Student: Here is the target, a PAS domain-containing protein from an Acidobacteriota bacterium: MADPLPTKDEAIARLEAFQVRLDEAKKLGRAAYDQLFDAAPAGVALHEIDARGRVTRVNARELEILGRRLDELIGKPVWQFSVMKEASERAVEKKLAGGGLRPFVRTLARADEAAITAAFVERYLRNARDEIVGIRTTFMPITGT

And here is the starting minibinder, 83 residues long: SMEDFEGMSKEELEELVEELKELVQEIVEELGLEDSKSLESLMIEFDSNSQYIIDNGEDASEALDYMKAFVRAVIKIIEKELN

Predicted structure:
Amino acid sequence: MADPLPTKDEAIARLEAFQVRLDEAKKLGRAAYDQLFDAAPAGVALHEIDARGRVTRVNARELEILGRRLDELIGKPVWQFSVMKEASERAVEKKLAGGGLRPFVRTLARADEAAITAAFVERYLRNARDEIVGIRTTFMPITGT
Amino acid sequence: SMEDFEGMSKEELEELVEELKELVQEIVEELGLEDSKSLESLMIEFDSNSQYIIDNGEDASEALDYMKAFVRAVIKIIEKELN
Repeated sequence: MADPLPTKDEAIARLEAFQVRLDEAKKLGRAAYDQLFDAAPAGVALHEIDARGRVTRVNARELEILGRRLDELIGKPVWQFSVMKEASERAVEKKLAGGGLRPFVRTLARADEAAITAAFVERYLRNARDEIVGIRTTFMPITGT
Repeated sequence: SMEDFEGMSKEELEELVEELKELVQEIVEELGLEDSKSLESLMIEFDSNSQYIIDNGEDASEALDYMKAFVRAVIKIIEKELN
């Protein structure tokens, strides 16, 4: 039997811990950050979006989950990959305007498979002037219970 | 009209969310789609997010718009799976 998917709360806890690890790696330098982003343990999916909500970076786990190639995600609005596209777009717009980040659940559209529900935890990407320039997102699939 | 919904209380919005969930589930069962993973996933998302949106929206219109987005997504999945 494959390992069961985590509950929402279990996934959020793991994603919060991993976001802290990414923050710590960033303080050490770009190489440490890039290594952790690309080789995330426990299969954590990651992407970054810019201030217009377009995907600028994705790790291999996210590509596996979505069943898509990198060139299908880079440069695209991130809400294109949600089933509830309109709700996703509005949420992204509010967050990029500084509305705050909270863990959430989203149903992801996959290329050739049934949609899947995941828990999400995010952090703002900020420039040297403390302005929001994007969002870093971690997610993993969850069970309905 | 939009004004018909502007005065809805949080309790009324919560009741509407539950009624909508029940209606969608009934339709899914009538259409023989109770085993659809995509519809199951969407129901989990809606259930997980609806209370937060009711609690934190500026007014009832945010929750109502969210419910409309949910209904449109349900219809899209149903149409795809019945073809």

Where do they meet?

Tutor: Binder helix 2 lies along the target's strands, including V105 to T107, and reaches the loop residue A115. Helix 3 faces E86, A87 and K94 in a target helix. Both touch the target's M84. Every structure and outcome here is computed, and none comes from a binding measurement. Each mutant is compared with the incumbent, the best design so far.

Student: Do E62Q and Y66L together make the binder stick better?

Tutor: No, predicted binding is worse. In the starting design, E62 forms a salt bridge with target K94, and Y66 rests against target M84 and A87. The mutant has no reliable docked structure. It gives up both a charge and an aromatic ring, and either loss could matter.

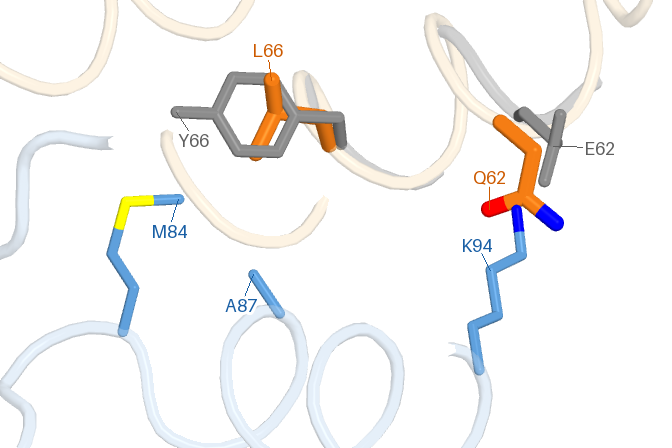
Y66L and E62Q overlaid on the earlier pose near target M84, A87 and K94, with old side chains gray, new ones orange and target residues blue. In every panel, a dashed line is a polar contact in that particular model; the text goes by what most predictions agree on, which may be fewer bonds.

Student: Does S38V with E45D improve recognition of the target?

Tutor: No, modelled recognition worsens. S38 hydrogen-bonds to the backbone of target A115, which valine's side chain cannot do. E45 touches target M84 and V105 to T107, with a salt bridge to R106 and hydrogen bonds to T107, and aspartate has less reach. The mutant's placement is too uncertain to show which contacts survive.

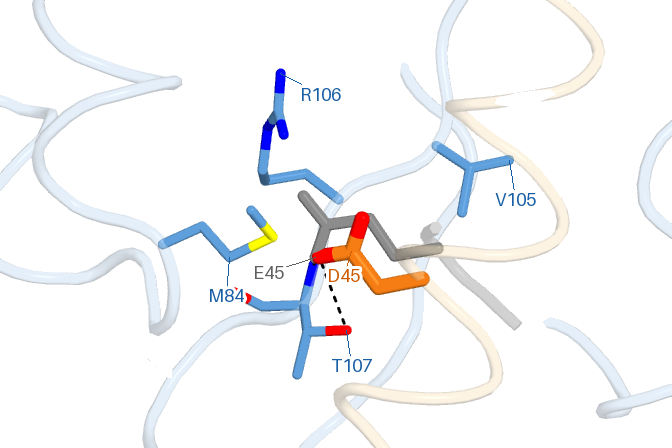
E45D beside target M84, V105, R106 and T107.

Student: How does S41A affect affinity?

Tutor: Predicted affinity increases. Serine's hydrogen bonds to target A115 and T117 go, but the binder's backbone still bonds to T107 and T117, and alanine packs against target I116. Elsewhere, binder F70 gains contact with target M84, while binder R72 loses its salt bridge to target E86. A small nonpolar group seems to fit this close approach better than a hydroxyl. This mutant becomes the incumbent.

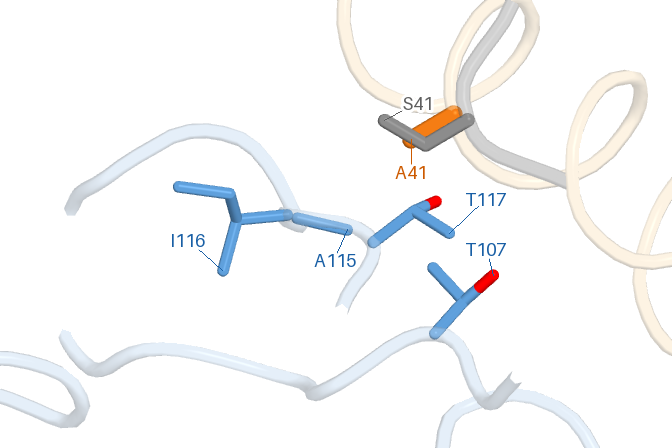
S41A among target T107, A115, I116 and T117.

Student: Where does K37R belong: stronger binder, weaker binder or no change?

Tutor: Weaker binder, by prediction. In helix 2, K37 only grazes target A114 and A115. Arginine lies more fully against A114, and the bridge from binder R72 to target E86 returns, so the contacts don't explain the decline.

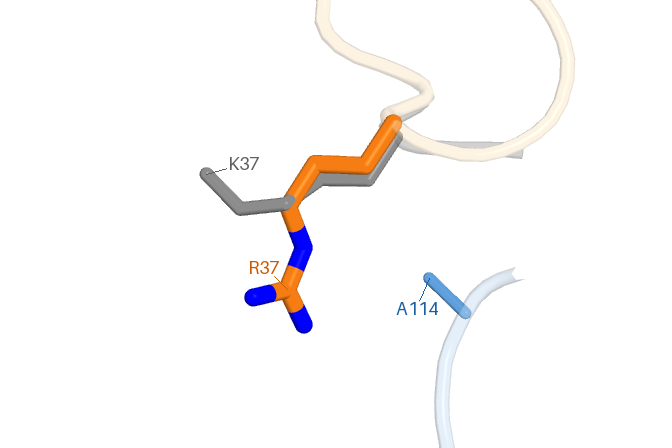
K37R next to target A114.

Student: Does A41R with I44L help the binder stick?

Tutor: No, computed binding is far worse. R41 keeps the backbone bonds and adds a hydrogen bond to target A115, but brings positive charge near target R110. L44 retains isoleucine's contacts with target T117 and G144 and adds I142. Repulsion and bulk at 41 are plausible causes, though leucine may contribute.

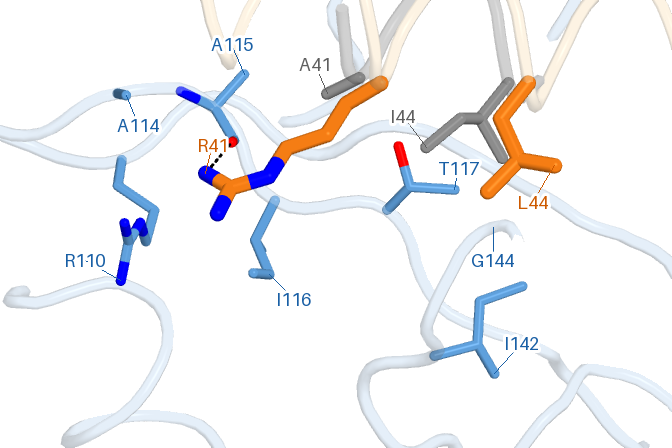
A41R and I44L with target R110, A114 to T117, I142 and G144.

Student: Is recognition improved by K76Y and I77G?

Tutor: No, it is predicted to worsen greatly. In helix 3, neither residue at 76 holds a lasting target contact, and glycine loses I77's faint touch on target V83. Binder A41 and I44 also lose packing against target I116 and T117, respectively. Glycine may destabilize the helix and disturb the interface indirectly.

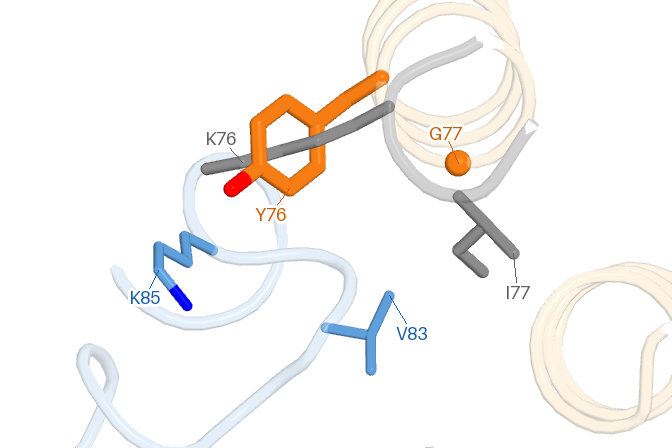
I77G and K76Y near target V83 and K85.

Student: What do S38I and A69I do to affinity?

Tutor: Expected affinity decreases. I38 loses serine's hydrogen bond to target A115. In helix 3, A69 just brushes target M84 and A87, whereas isoleucine presses against E86, A87 and R90. Binder R72 regains target E86 but comes near the like-charged R90, and A41 loses its hold on target I116 and T117. The added bulk may shift the binder off the strands.

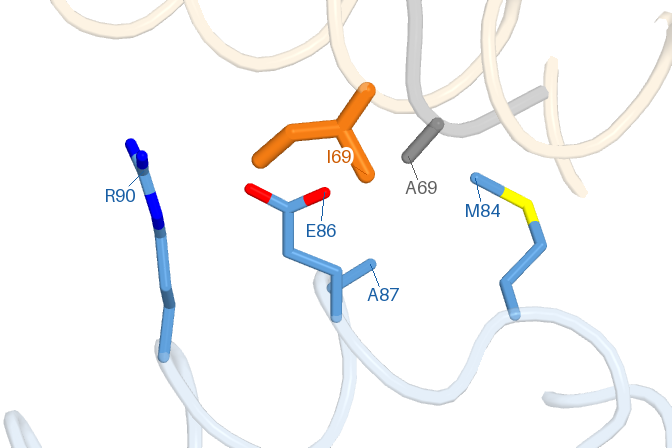
A69I with target M84, E86, A87 and R90.

Student: Which bin does Y52H fall into?

Tutor: The prediction says weaker binder. Tyrosine, in helix 2, lies against the target's loop residue R102. Histidine keeps that contact and adds a hydrogen bond, while binder F70 loses target M84. Tyrosine's larger ring may be a better partner for arginine.

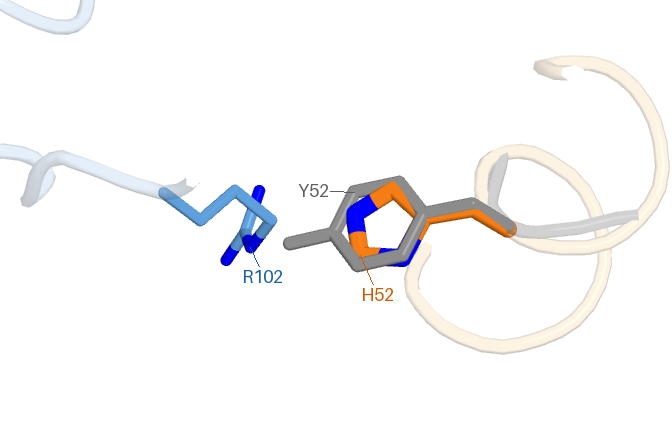
Y52H beside target R102.

Student: Would A69G with A73M make it stick better?

Tutor: No, binding is expected to be far worse. G69 loses alanine's light touch on target A87, while M73 turns slight contact with target V83 and M84 into real packing. Glycine could loosen helix 3, or methionine could crowd the loop; this pair cannot separate the two.

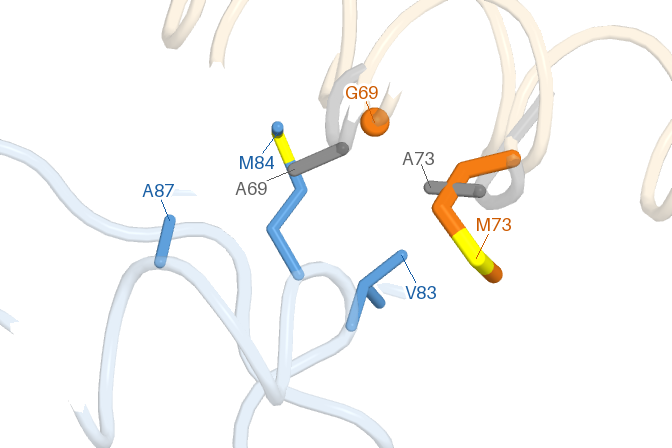
A73M and A69G near target V83, M84 and A87.

Student: Does E45D alone improve recognition?

Tutor: No, predicted recognition worsens sharply. Aspartate keeps the hydrogen bonds to target T107, but loses the packing against M84 and V105 and the salt bridge with R106. Binder F70 also lets go of M84. The charge is unchanged, so glutamate's extra methylene appears to provide the reach needed to span loop and strand.

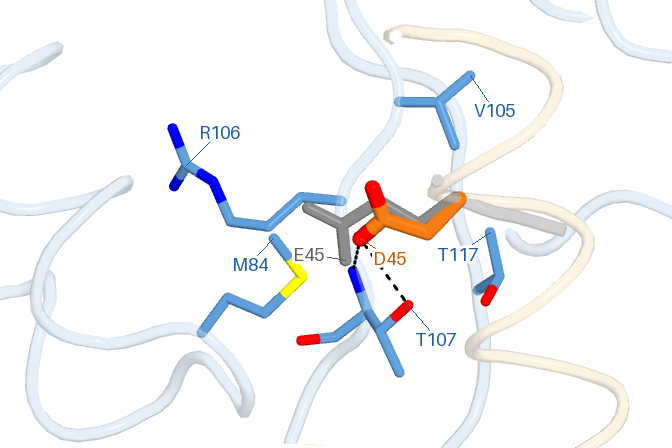
E45D with target M84, V105, R106, T107 and T117.

Student: How does affinity respond to A69S and K80R?

Tutor: Computed affinity increases. Where alanine made only glancing contact, S69 hydrogen-bonds to target E86 and the backbone of A87, and packs against A87. In helix 3, K80 had no persistent partner, but arginine bonds to the backbone of target A111. Binder A73 also settles against target M84. Either substitution could supply the gain, and both enter the incumbent.

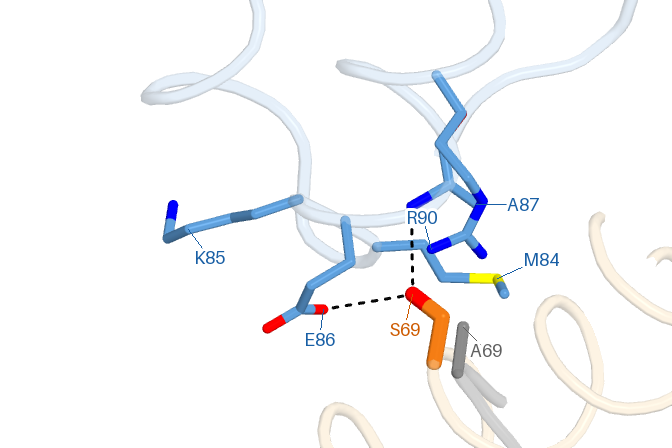
A69S beside target M84 to A87 and R90.

Student: Is Y66Q with S69N stronger, weaker or unchanged?

Tutor: Much weaker in the model, with no trustworthy arrangement of the complex. Glutamine removes the ring that covers target M84 and A87, and asparagine may be too large to reproduce serine's bonds to E86 and A87. Either could be responsible.

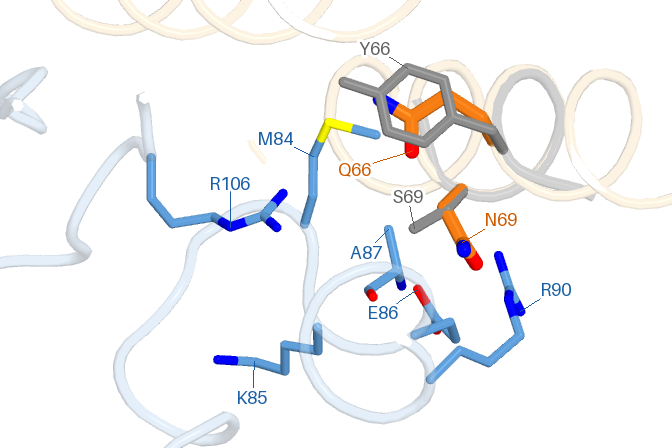
S69N and Y66Q overlaid on the earlier pose near target M84 to A87, R90 and R106.

Student: Do L42V and D47E make the binder stick better?

Tutor: Yes, predicted binding improves. Both lie in helix 2. Valine touches target V83 and M84, as leucine did, and neither acid at 47 has a steady target partner. Binder E62 gains a second salt bridge, to target R90. The smaller valine might let the helices settle differently, but the contacts don't single out a cause. Both substitutions carry forward.

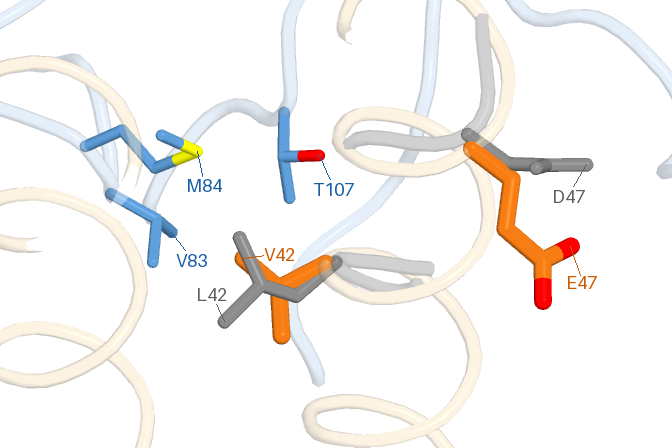
L42V and D47E near target V83, M84 and T107.

Student: Does E62F with K76E give better recognition?

Tutor: No, modelled recognition is about the same, so the incumbent stays. Phenylalanine trades the salt bridges to target R90 and K94 for packing against R90, and E76 loses lysine's marginal contact with target K85. Binder D65 picks up a bridge to R90, which may compensate.

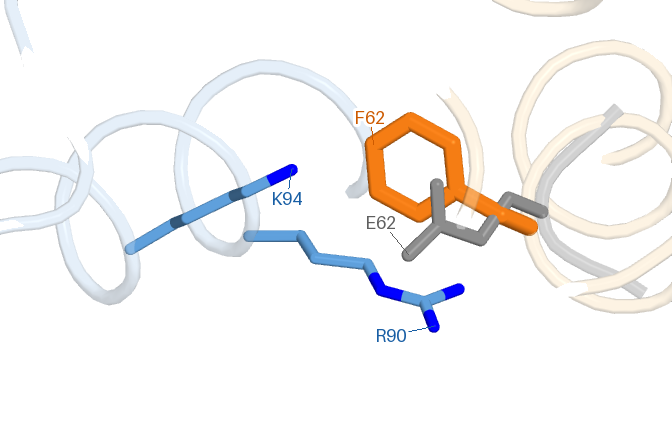
E62F beside target R90 and K94.

Student: What is the effect of E45D and E62K on affinity?

Tutor: Predicted affinity falls steeply, and the binder cannot be placed with confidence. The incumbent's E45 spans target M84 and V105 to T107, and shortening it was already costly alone. K62 would also put a positive charge where glutamate pairs with target R90 and K94, though its share is unknown.

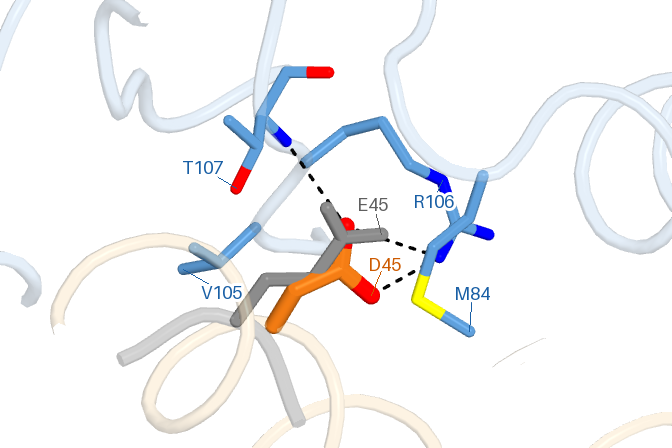
E45D near target M84, V105, R106 and T107.

Student: How would you sort A41I with E45K?

Tutor: A far weaker binder, as computed, with no dependable binding geometry. Isoleucine adds branched bulk where alanine sits close to target A115 and I116. Lysine cannot accept glutamate's hydrogen bonds from target T107, and would bring positive charge beside R106. Both could disrupt the contact with the strands.

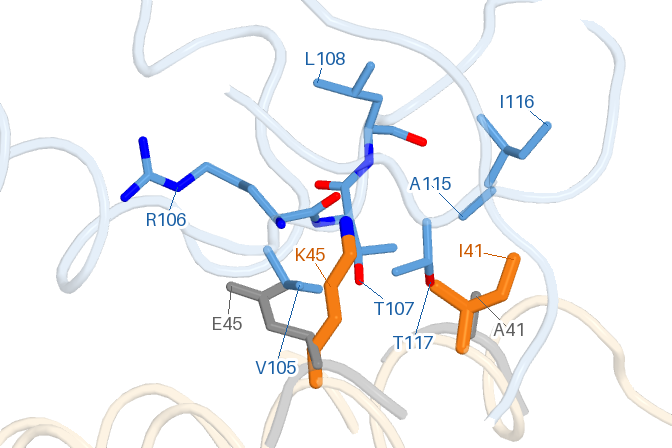
E45K and A41I overlaid on the earlier pose near target V105 to L108 and A115 to T117.

Student: Does A41H with D65E make it stick better?

Tutor: No, predicted binding is worse. Histidine keeps alanine's contacts and adds packing and hydrogen bonds with target T117. E65 rests against target R90, where aspartate had no regular contact, while binder E62 loses its bridge to R90. Crowding at 41 or that lost bridge might outweigh the additions.

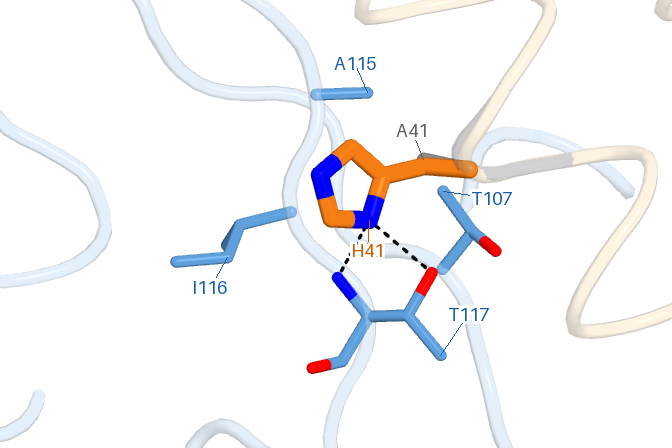
A41H among target T107, A115, I116 and T117.

Student: Which design comes out best overall?

Tutor: The one with S41A, L42V, D47E, A69S and K80R. It is predicted to bind far better than the start, with a confidently modelled interface. Its sequence is: SMEDFEGMSKEELEELVEELKELVQEIVEELGLEDSKSLEAVMIEFESNSQYIIDNGEDASEALDYMKSFVRAVIKIIERELN

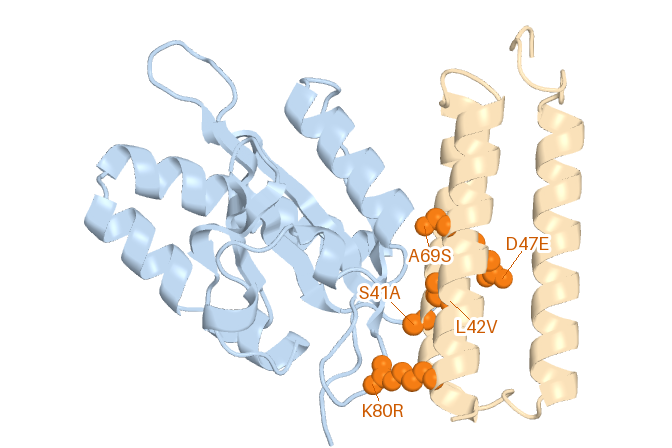
The whole final complex, with the target pale blue, the binder pale orange and side chains that differ from the start as orange spheres.

Student: So what does this target want from a binder?

Tutor: Along helix 2, the predictions favor alanine at 41, with its backbone bonded to target T107 and T117, and glutamate at 45, long enough to touch M84 and V105 while hydrogen-bonding to T107. These have the clearest support, along with tyrosine over histidine at 52, against target R102. Binder S38 and N49 add hydrogen bonds to the target's backbone.

Around target V83 and M84, the favored design places nonpolar side chains: V42, Y66, F70 and A73. It uses a small hydroxyl at 69 for target E86 and A87, and an acid at 62 for R90 and K94, although that acid appears replaceable with D65 nearby. These preferences are less certain, since they rest on paired substitutions or contacts alone.

The predictions argue against shortening E45 and, more tentatively, against bulk at 41 or 69, glycine in helix 3, replacing Y66, and positive charge facing the target's arginines. Several mutants add contacts yet fare worse, so a new contact is no reason to disturb a close fit.